Substitutions in a minibinder against a Campylobacter DUF7768 protein

The target is a DUF7768 domain-containing protein from an unclassified Campylobacter.

Target sequence: MKNVKRIYVCSPYTALKEFGDNVVRLYALKALKSANAFYADDRVELFSPVLTNMYTCEHLSHDEAMQICFAQLRSCDELFIGGELRTTFFSKGITMEYKFAKEQGVPVVFEDEIFKRFYEKEVSHAKA

Starting binder, 77 residues: MTEEERNLQLIAAYLFGEDDSALEADGSELGQILATIARLLDEAVALKRAGADDADIDETVEEFAAAIRRLWDYQDR

Here is the predicted structure of the unmutated complex.
């Protein structure tokens, strides 16, 4: 049997941190629960960059923290975009992770077709 | 209340609120942007649930994406 796939489960950080660490953790856990249900019949390791990094990267700039997340994403087999529609779409950081995954050839998996339609259009329109 | 505190209250209403009335009643640019985003997202979900043609869903999602970009531009000021 092939090895377990490692799934990068993104969730909002900067968008939520003004509301407290508990809110950030809650939404990271919601994203993990969504991924767990989505991948129920697959052999996967679910990885949360937010839960892993939030207390070890606080002294870094946003860009430095994102570079750590990008290195972690590059090592994963898939990027999973899911969770609550309003919260996920509010996050600029998740859009950056999507763009990076597309550039690096990391497959992107969407929980909901609305996510897919948005992010695929956003890359098409995401010129600076 | 500072503009920053009011903006956080509007964002909280958008993210965590039970309905969009606080956004719709607010006269600020941020309130208008968030109300627009909420409406377009609900419309896209409703169109998908109704089995609308892909073109209709995509049109609404494109308007939604433009509203999200407007939000990001607002936040970068």
């Amino acid at each position: 049997m092939k090895n377990v796939k490692r799934i990068y489960v993104c969730s909002p950080y900067t968008a939520l941190k003004e509301f407290g660490d508990n809110v950030v953790r809650l939404y990271a856990l919601k994203a993990l629960k969504s991924a767990n249900a989505f991948y129920a019949d697959d052999r996967v390791e679910l990885f949360s960059p937010v839960l892993t990094n939030m207390y070890t990267c606080e002294h870094l700039s946003h860009d430095e923290a994102m570079q750590i997340c990008f290195a972690q994403l590059r090592s994963c087999d898939e990027l999973f975009i899911g969770g609550e529609l309003r919260t996920t779409f509010f996050s600029k950081g998740i859009t950056m992770e999507y763009k990076f995954a597309k550039e690096q050839g990391v497959p992107v998996v969407f929980e909901d077709e609305i996510f897919k339609r948005f992010y695929e259009k956003e890359v098409s329109h995401a010129k600076a | 209340m500072t503009e920053e505190e009011r903006n956080l209250q509007l964002i909280a209403a958008y993210l965590f609120g039970e309905d969009d009335s606080a956004l719709e009643a607010d006269g600020s640019e941020l309130g208008q942007i968030l109300a627009t985003i909420a409406r377009l997202l609900d419309e896209a979900v409703a169109l998908k649930r109704a089995g609308a043609d892909d073109a209709d869903i995509d049109e609404t999602v494109e308007e939604f994406a433009a509203a999200i970009r407007r939000l990001w531009d607002y936040q970068d000021r």

Every structure and effect described here is computed, and none has been confirmed by experiment.

Variant 1. Introducing isoleucine in place of the binder's Trp72 lowers predicted affinity relative to the reference, the best design so far, which here is the starting binder. Trp72, in helix 4, lies against the target's Lys92, Thr95 and Glu122, whereas isoleucine makes no lasting contact. The smaller, branched side chain probably cannot span the surface that the broad indole ring covers.

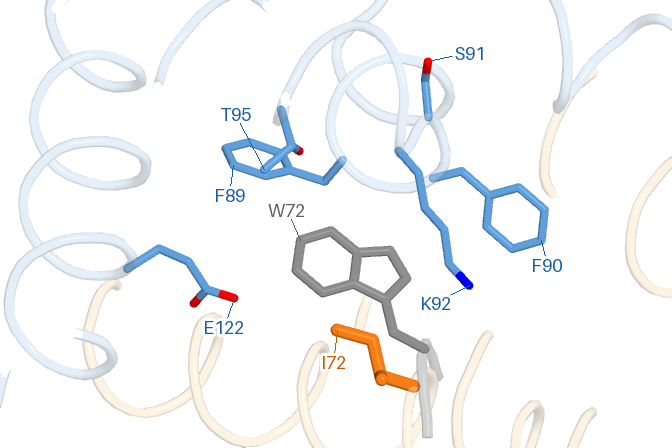
Isoleucine in place of binder Trp72 near target Lys92, Thr95 and Glu122, with the old side chain gray, the new one orange and target residues blue. Only one of the repeated predictions is pictured each time, with dashes for its possible hydrogen bonds; a bond that most other predictions lack is treated as absent in the text.

Variant 2. With glutamate in place of Leu8, threonine in place of Ile11, isoleucine in place of Leu41 and glutamine in place of Val61, predicted binding falls sharply. In helix 1, Glu8 gives up leucine's contacts with target Glu18 and Phe19 and brings a like charge close to that glutamate. Ile41, in helix 3, loses target Phe89. Thr11 and Gln61 keep their predecessors' partners, and Gln61 adds a hydrogen bond to the backbone of target Arg117. Repulsion and lost hydrophobic contact are plausible causes, but no substitution can be singled out.

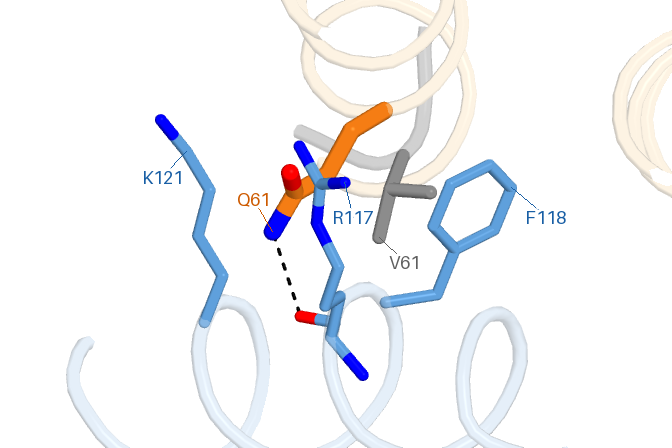
Glutamine in place of binder Val61, with target Arg117, Phe118 and Lys121.

Variant 3. The predicted effect of valine in place of Phe16, tyrosine in place of Asp54, lysine in place of Val61 and aspartate in place of Trp72 is a large reduction in binding. The complex cannot be modelled reliably, so only the old contacts offer clues. Binder Phe16 fits against target Leu16, Phe19, Val23 and Tyr27, Asp54 forms a salt bridge with target Arg117, and Val61 sits by target Arg117 and Lys121. Removing large aromatics and an acid while adding positive charge near basic residues could all contribute.

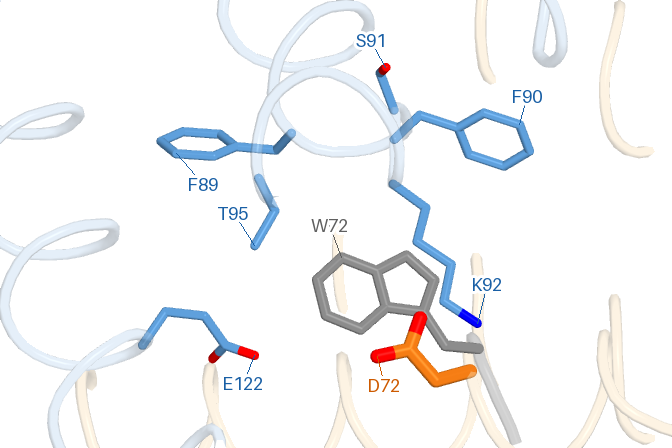
Aspartate in place of binder Trp72, with the variant laid onto the earlier design's pose near target Phe90, Lys92, Thr95 and Glu122.

Variant 4. Next to the reference, the variant with leucine in place of Tyr14 is predicted to bind worse. Either helix 1 side chain touches target Arg86 and Phe90, and the hydrogen bond from the binder's backbone to Arg86 survives. The contacts therefore do not explain the loss, although a flat aromatic ring may suit arginine and phenylalanine neighbors better than leucine does.

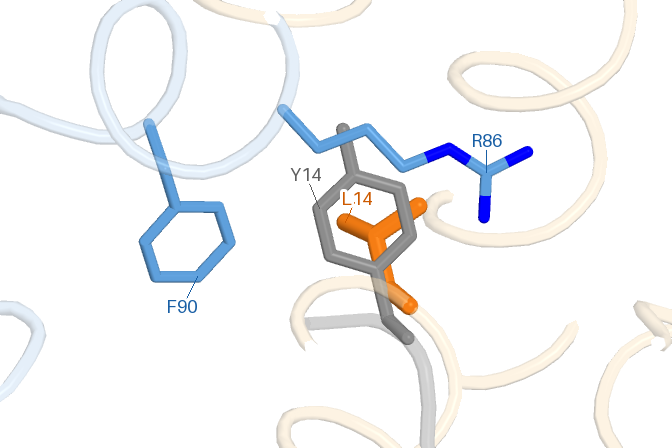
Leucine in place of binder Tyr14, with target Arg86 and Phe90.

Variant 5. Relative to the reference, proline in place of Val45 is expected to bind far worse. Valine only grazes target Leu85, and proline only grazes target Ile114. Elsewhere, binder Ala44 and Ile57 gain contact with Ile114, while binder Asp42 loses its salt bridge with target Arg86. Proline lacks the backbone NH that a helix uses for hydrogen bonding, so distortion of helix 3 is a likely explanation.

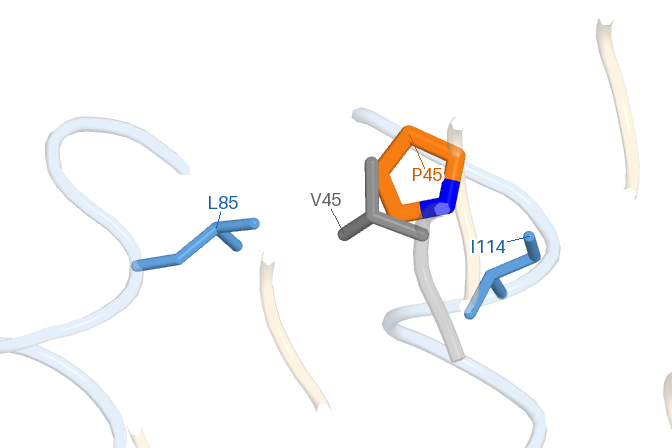
Proline in place of binder Val45, with target Leu85 and Ile114.

Variant 6. For glutamate in place of Asp20, the prediction is weaker binding. Asp20, in helix 2, forms a salt bridge with target Arg86 that Glu20 does not hold here. The bridge from binder Asp42 also disappears, though the backbone of the binder's own Glu18 gains a hydrogen bond to Arg86. The charge is unchanged, which suggests that the extra methylene disturbs the arrangement around this arginine.

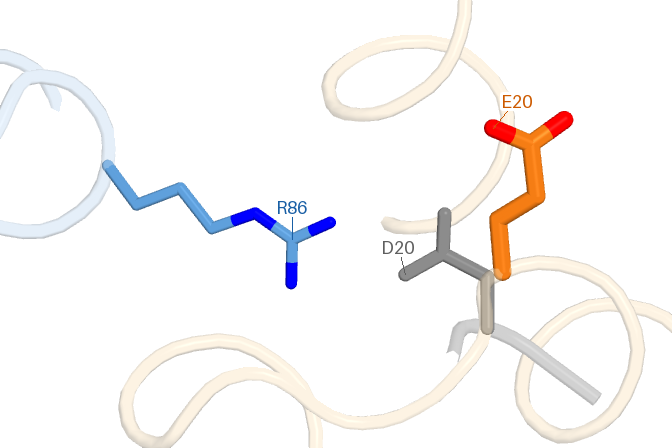
Glutamate in place of binder Asp20, with target Arg86.

Variant 7. Introducing alanine in place of Phe16, arginine in place of Lys48, histidine in place of Ile57 and aspartate in place of Glu62 greatly lowers predicted affinity. Ala16 loses the whole hydrophobic patch that phenylalanine covers, and neighboring Leu15 loses target Phe90. Arg48 keeps the salt bridge with target Asp112 but leaves Ile114. His57 still meets target Arg117, and Asp62 forms a salt bridge with target Lys121. The missing ring is the leading suspect, although that substitution is not tested alone.

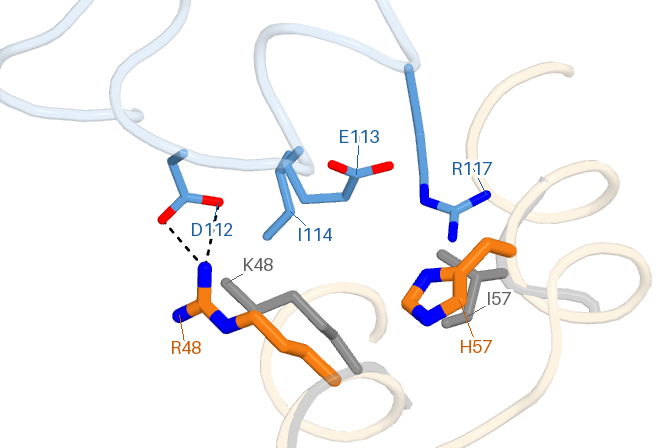
Arginine in place of binder Lys48 and histidine in place of Ile57, with target Asp112, Ile114 and Arg117.

Variant 8. With asparagine in place of Tyr14, leucine in place of Asp42, alanine in place of Val61 and aspartate in place of Glu62, predicted binding drops steeply. No trustworthy arrangement of the complex emerges. In the reference, Tyr14 and Asp42 engage target Arg86, Val61 touches target Arg117, Phe118 and Lys121, and Glu62 rests against Lys121. The variant may weaken these separate regions at once.

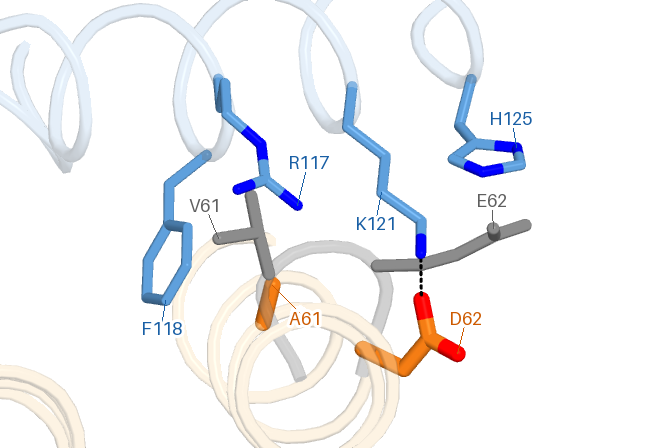
Alanine in place of binder Val61 and aspartate in place of Glu62, with target Arg117, Phe118, Lys121 and His125.

Variant 9. The predicted effect of leucine in place of Ala44 is an improvement in binding, and this variant becomes the reference. Both residues make only marginal contact with target Ile114 from helix 3, and binder Val61 loses target Phe118, so the contacts do not account for the gain. Leucine may fill space near Ile114 or steady the binder's own fold.

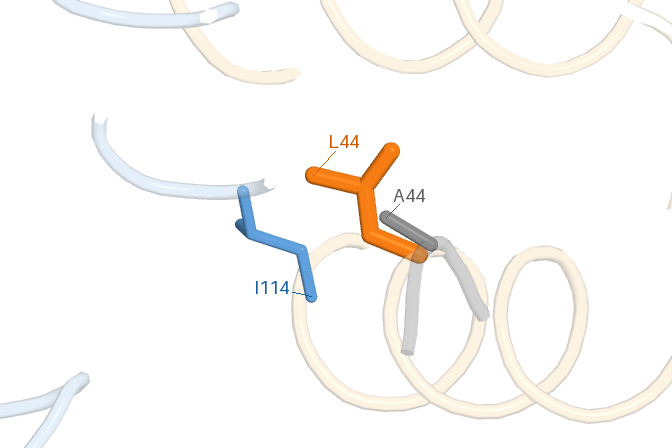
Leucine in place of binder Ala44, with target Ile114.

Variant 10. Next to the new reference, the variant with lysine in place of Leu8 is predicted to bind about equally well, so it is not adopted. Lysine retains the contacts with target Glu18 and Phe19 and adds a hydrogen bond to the Glu18 backbone. Its long aliphatic stem probably stands in for leucine, without the like-charge clash that glutamate brings in variant 2.

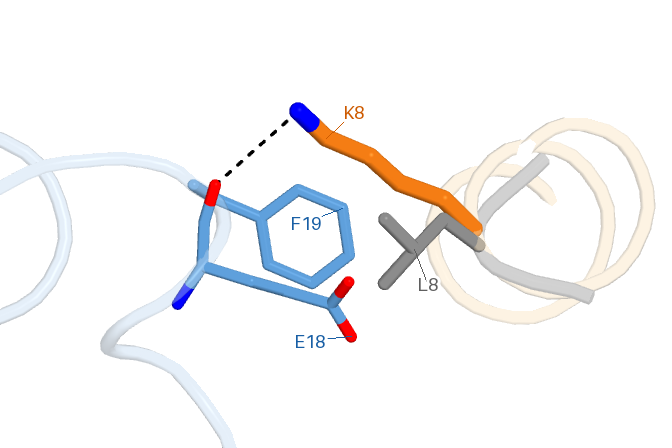
Lysine in place of binder Leu8, with target Glu18 and Phe19.

Variant 11. Relative to the reference, threonine in place of Gly27 is expected to bind about the same, and the reference stands. Neither residue makes a persistent contact with the target from this binder loop, which apparently has room for a small side chain.

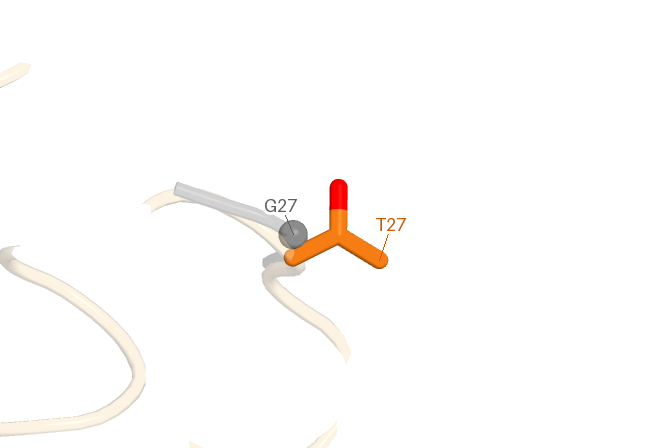
Threonine in place of binder Gly27, with no target residue close enough to be drawn.

Variant 12. For glutamate in place of Asp54, the prediction is weaker binding. The salt bridge from helix 4 to target Arg117 persists, while binder Phe16, over in helix 1, loses target Leu16. The local contacts give no clear reason for the decline, though the longer acid might shift how the binder sits.

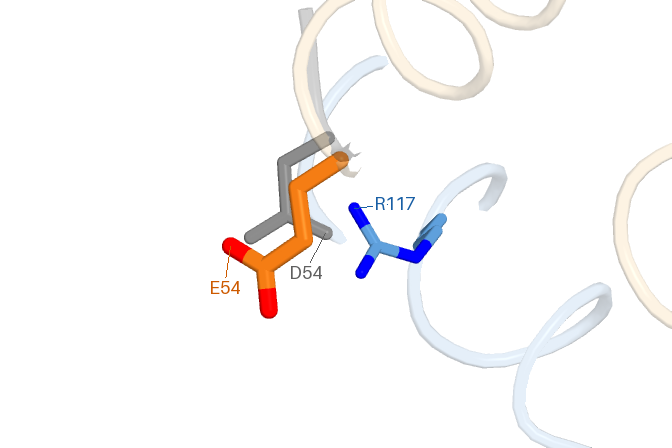
Glutamate in place of binder Asp54, with target Arg117.

Variant 13. Introducing valine in place of Ala38, glutamate in place of Asp54, alanine in place of Glu62 and tyrosine in place of Phe64 greatly lowers predicted affinity. Val38 makes fuller contact with target Arg86, and Tyr64 keeps target Phe89 and Phe118. This time, however, Glu54 loses target Arg117. Ala62 also gives up the salt bridge to target Lys121 and the hydrogen bond to His125 that Glu62 makes in the current reference. These polar losses along helix 4 may add up, and Glu54 is already unfavorable alone.

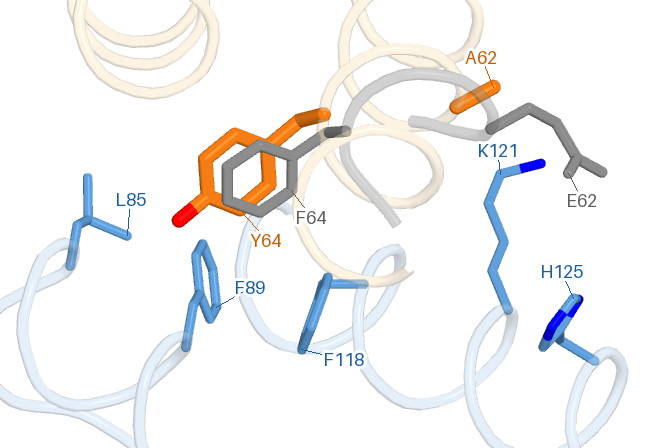
Tyrosine in place of binder Phe64 and alanine in place of Glu62, with target Phe89, Phe118, Lys121 and His125.

Variant 14. With glutamine in place of Ile11, glutamate in place of Asp20, tyrosine in place of Leu41 and valine in place of Ile68, predicted binding goes down a long way. Gln11 keeps target Phe90 but loses Phe19, and Tyr41 keeps target Leu85 but loses Arg86 and Phe89. Val68 retains target Phe89 and Phe118. Glu20 does bridge to Arg86 here, so its failure to do so in variant 6 is not simply a matter of length. Poorer hydrophobic fit at positions 11 and 41 is a possible cause, though it is not isolated.

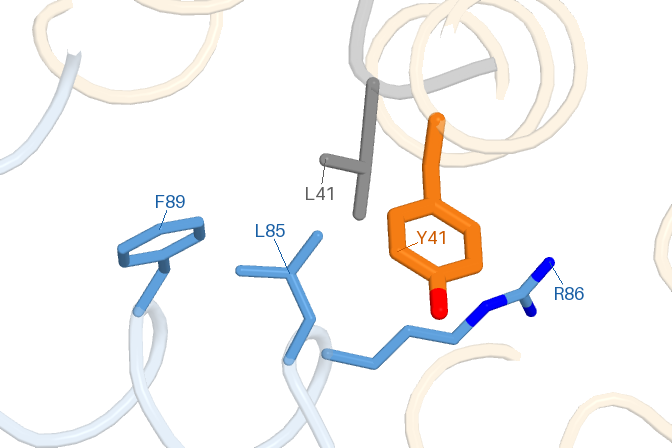
Tyrosine in place of binder Leu41, with target Leu85, Arg86 and Phe89.

Variant 15. The predicted effect of aspartate in place of Glu62 is neutral, leaving the reference unchanged. The shorter acid keeps the salt bridge with target Lys121 but loses the close fit against it and the hydrogen bond to His125. Charge thus seems to matter more than reach here, and this substitution is unlikely to be the main problem in variants 7 and 8.

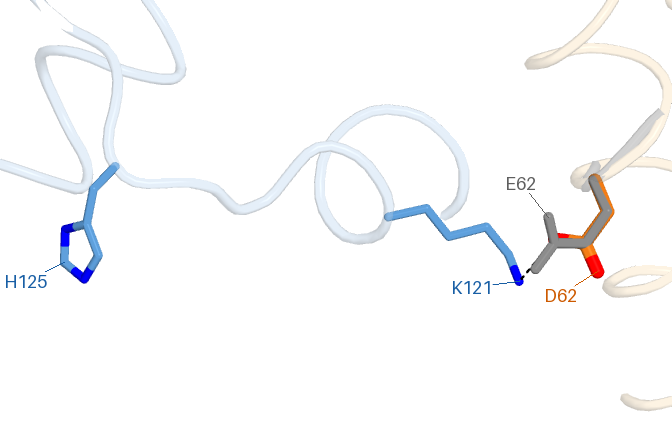
Aspartate in place of binder Glu62, with target Lys121 and His125.

Variant 16. Next to the reference, the variant with lysine in place of Leu8, arginine in place of Glu43, tyrosine in place of Val45 and phenylalanine in place of Tyr74 is predicted to bind better, and all four are kept. Where valine only brushes the target, Tyr45 lies against Leu85, Asp112 and Ile114 and hydrogen-bonds to Asp112, while binder Lys48 loses its salt bridge to that aspartate. Lys8 repeats its contacts from variant 10, where it is neutral. Positions 43 and 74 make no stable target contact before or after. Tyr45, with a ring for the hydrophobic surface and a hydroxyl for the acid, is the likeliest contributor, but no variant isolates it.

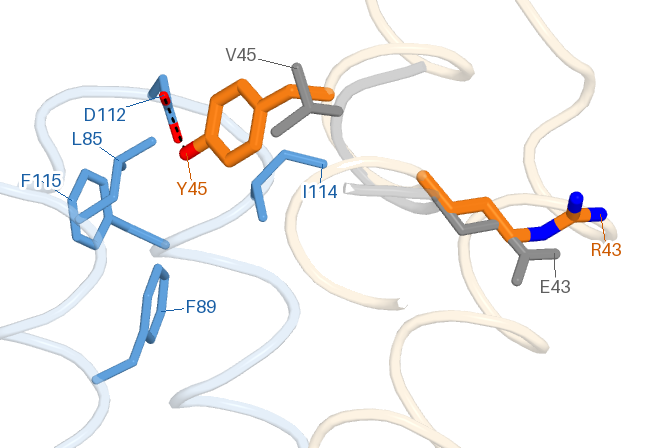
Tyrosine in place of binder Val45 and arginine in place of Glu43, with target Leu85, Asp112 and Ile114.

The best design overall is variant 16, which carries Lys8, Arg43, Leu44, Tyr45 and Phe74. Its interface is modelled with confidence, and it is predicted to bind far better than the starting binder.

Final sequence: MTEEERNKQLIAAYLFGEDDSALEADGSELGQILATIARLLDRLYALKRAGADDADIDETVEEFAAAIRRLWDFQDR

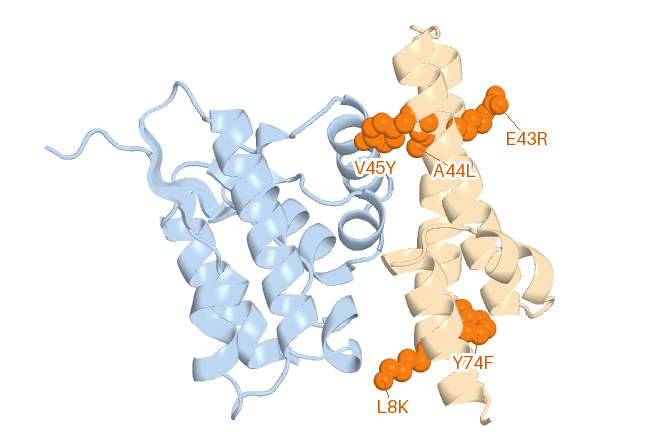
The final complex, with the target pale blue, the binder pale orange and side chains that differ from the start as orange spheres.

The predictions favor a binder that covers this target's hydrophobic surfaces with well-fitted nonpolar side chains. In helix 1, Ile11, Tyr14, Leu15 and Phe16 cover the region around target Phe19 and Phe90. In helix 3, Leu41 meets target Leu85 and Phe89, and Leu44 and Tyr45 meet Ile114. In helix 4, Phe64 and Ile68 lie against target Phe118, and Trp72 against Lys92 and Thr95. Single substitutions support the aromatics at 14 and 72 and leucine at 44. The evidence for Ile11, Phe16, Leu41 and Tyr45 comes only from combined changes.

Around these surfaces, the favored design answers the target's charges: Asp20 pairs with target Arg86, Asp54 and Asp58 with Arg117, Glu62 with Lys121, Asp76 with Lys92, and Arg69 with Glu122. Aspartate is preferred to glutamate at binder positions 20 and 54, while 62 accepts either acid and 8 accepts leucine or lysine. The predictions argue against smaller replacements for Tyr14 and Trp72 and against proline at 45. More tentatively, they also disfavor shrinking Phe16, stripping acids from helix 4, or placing an acid beside the target's Glu18.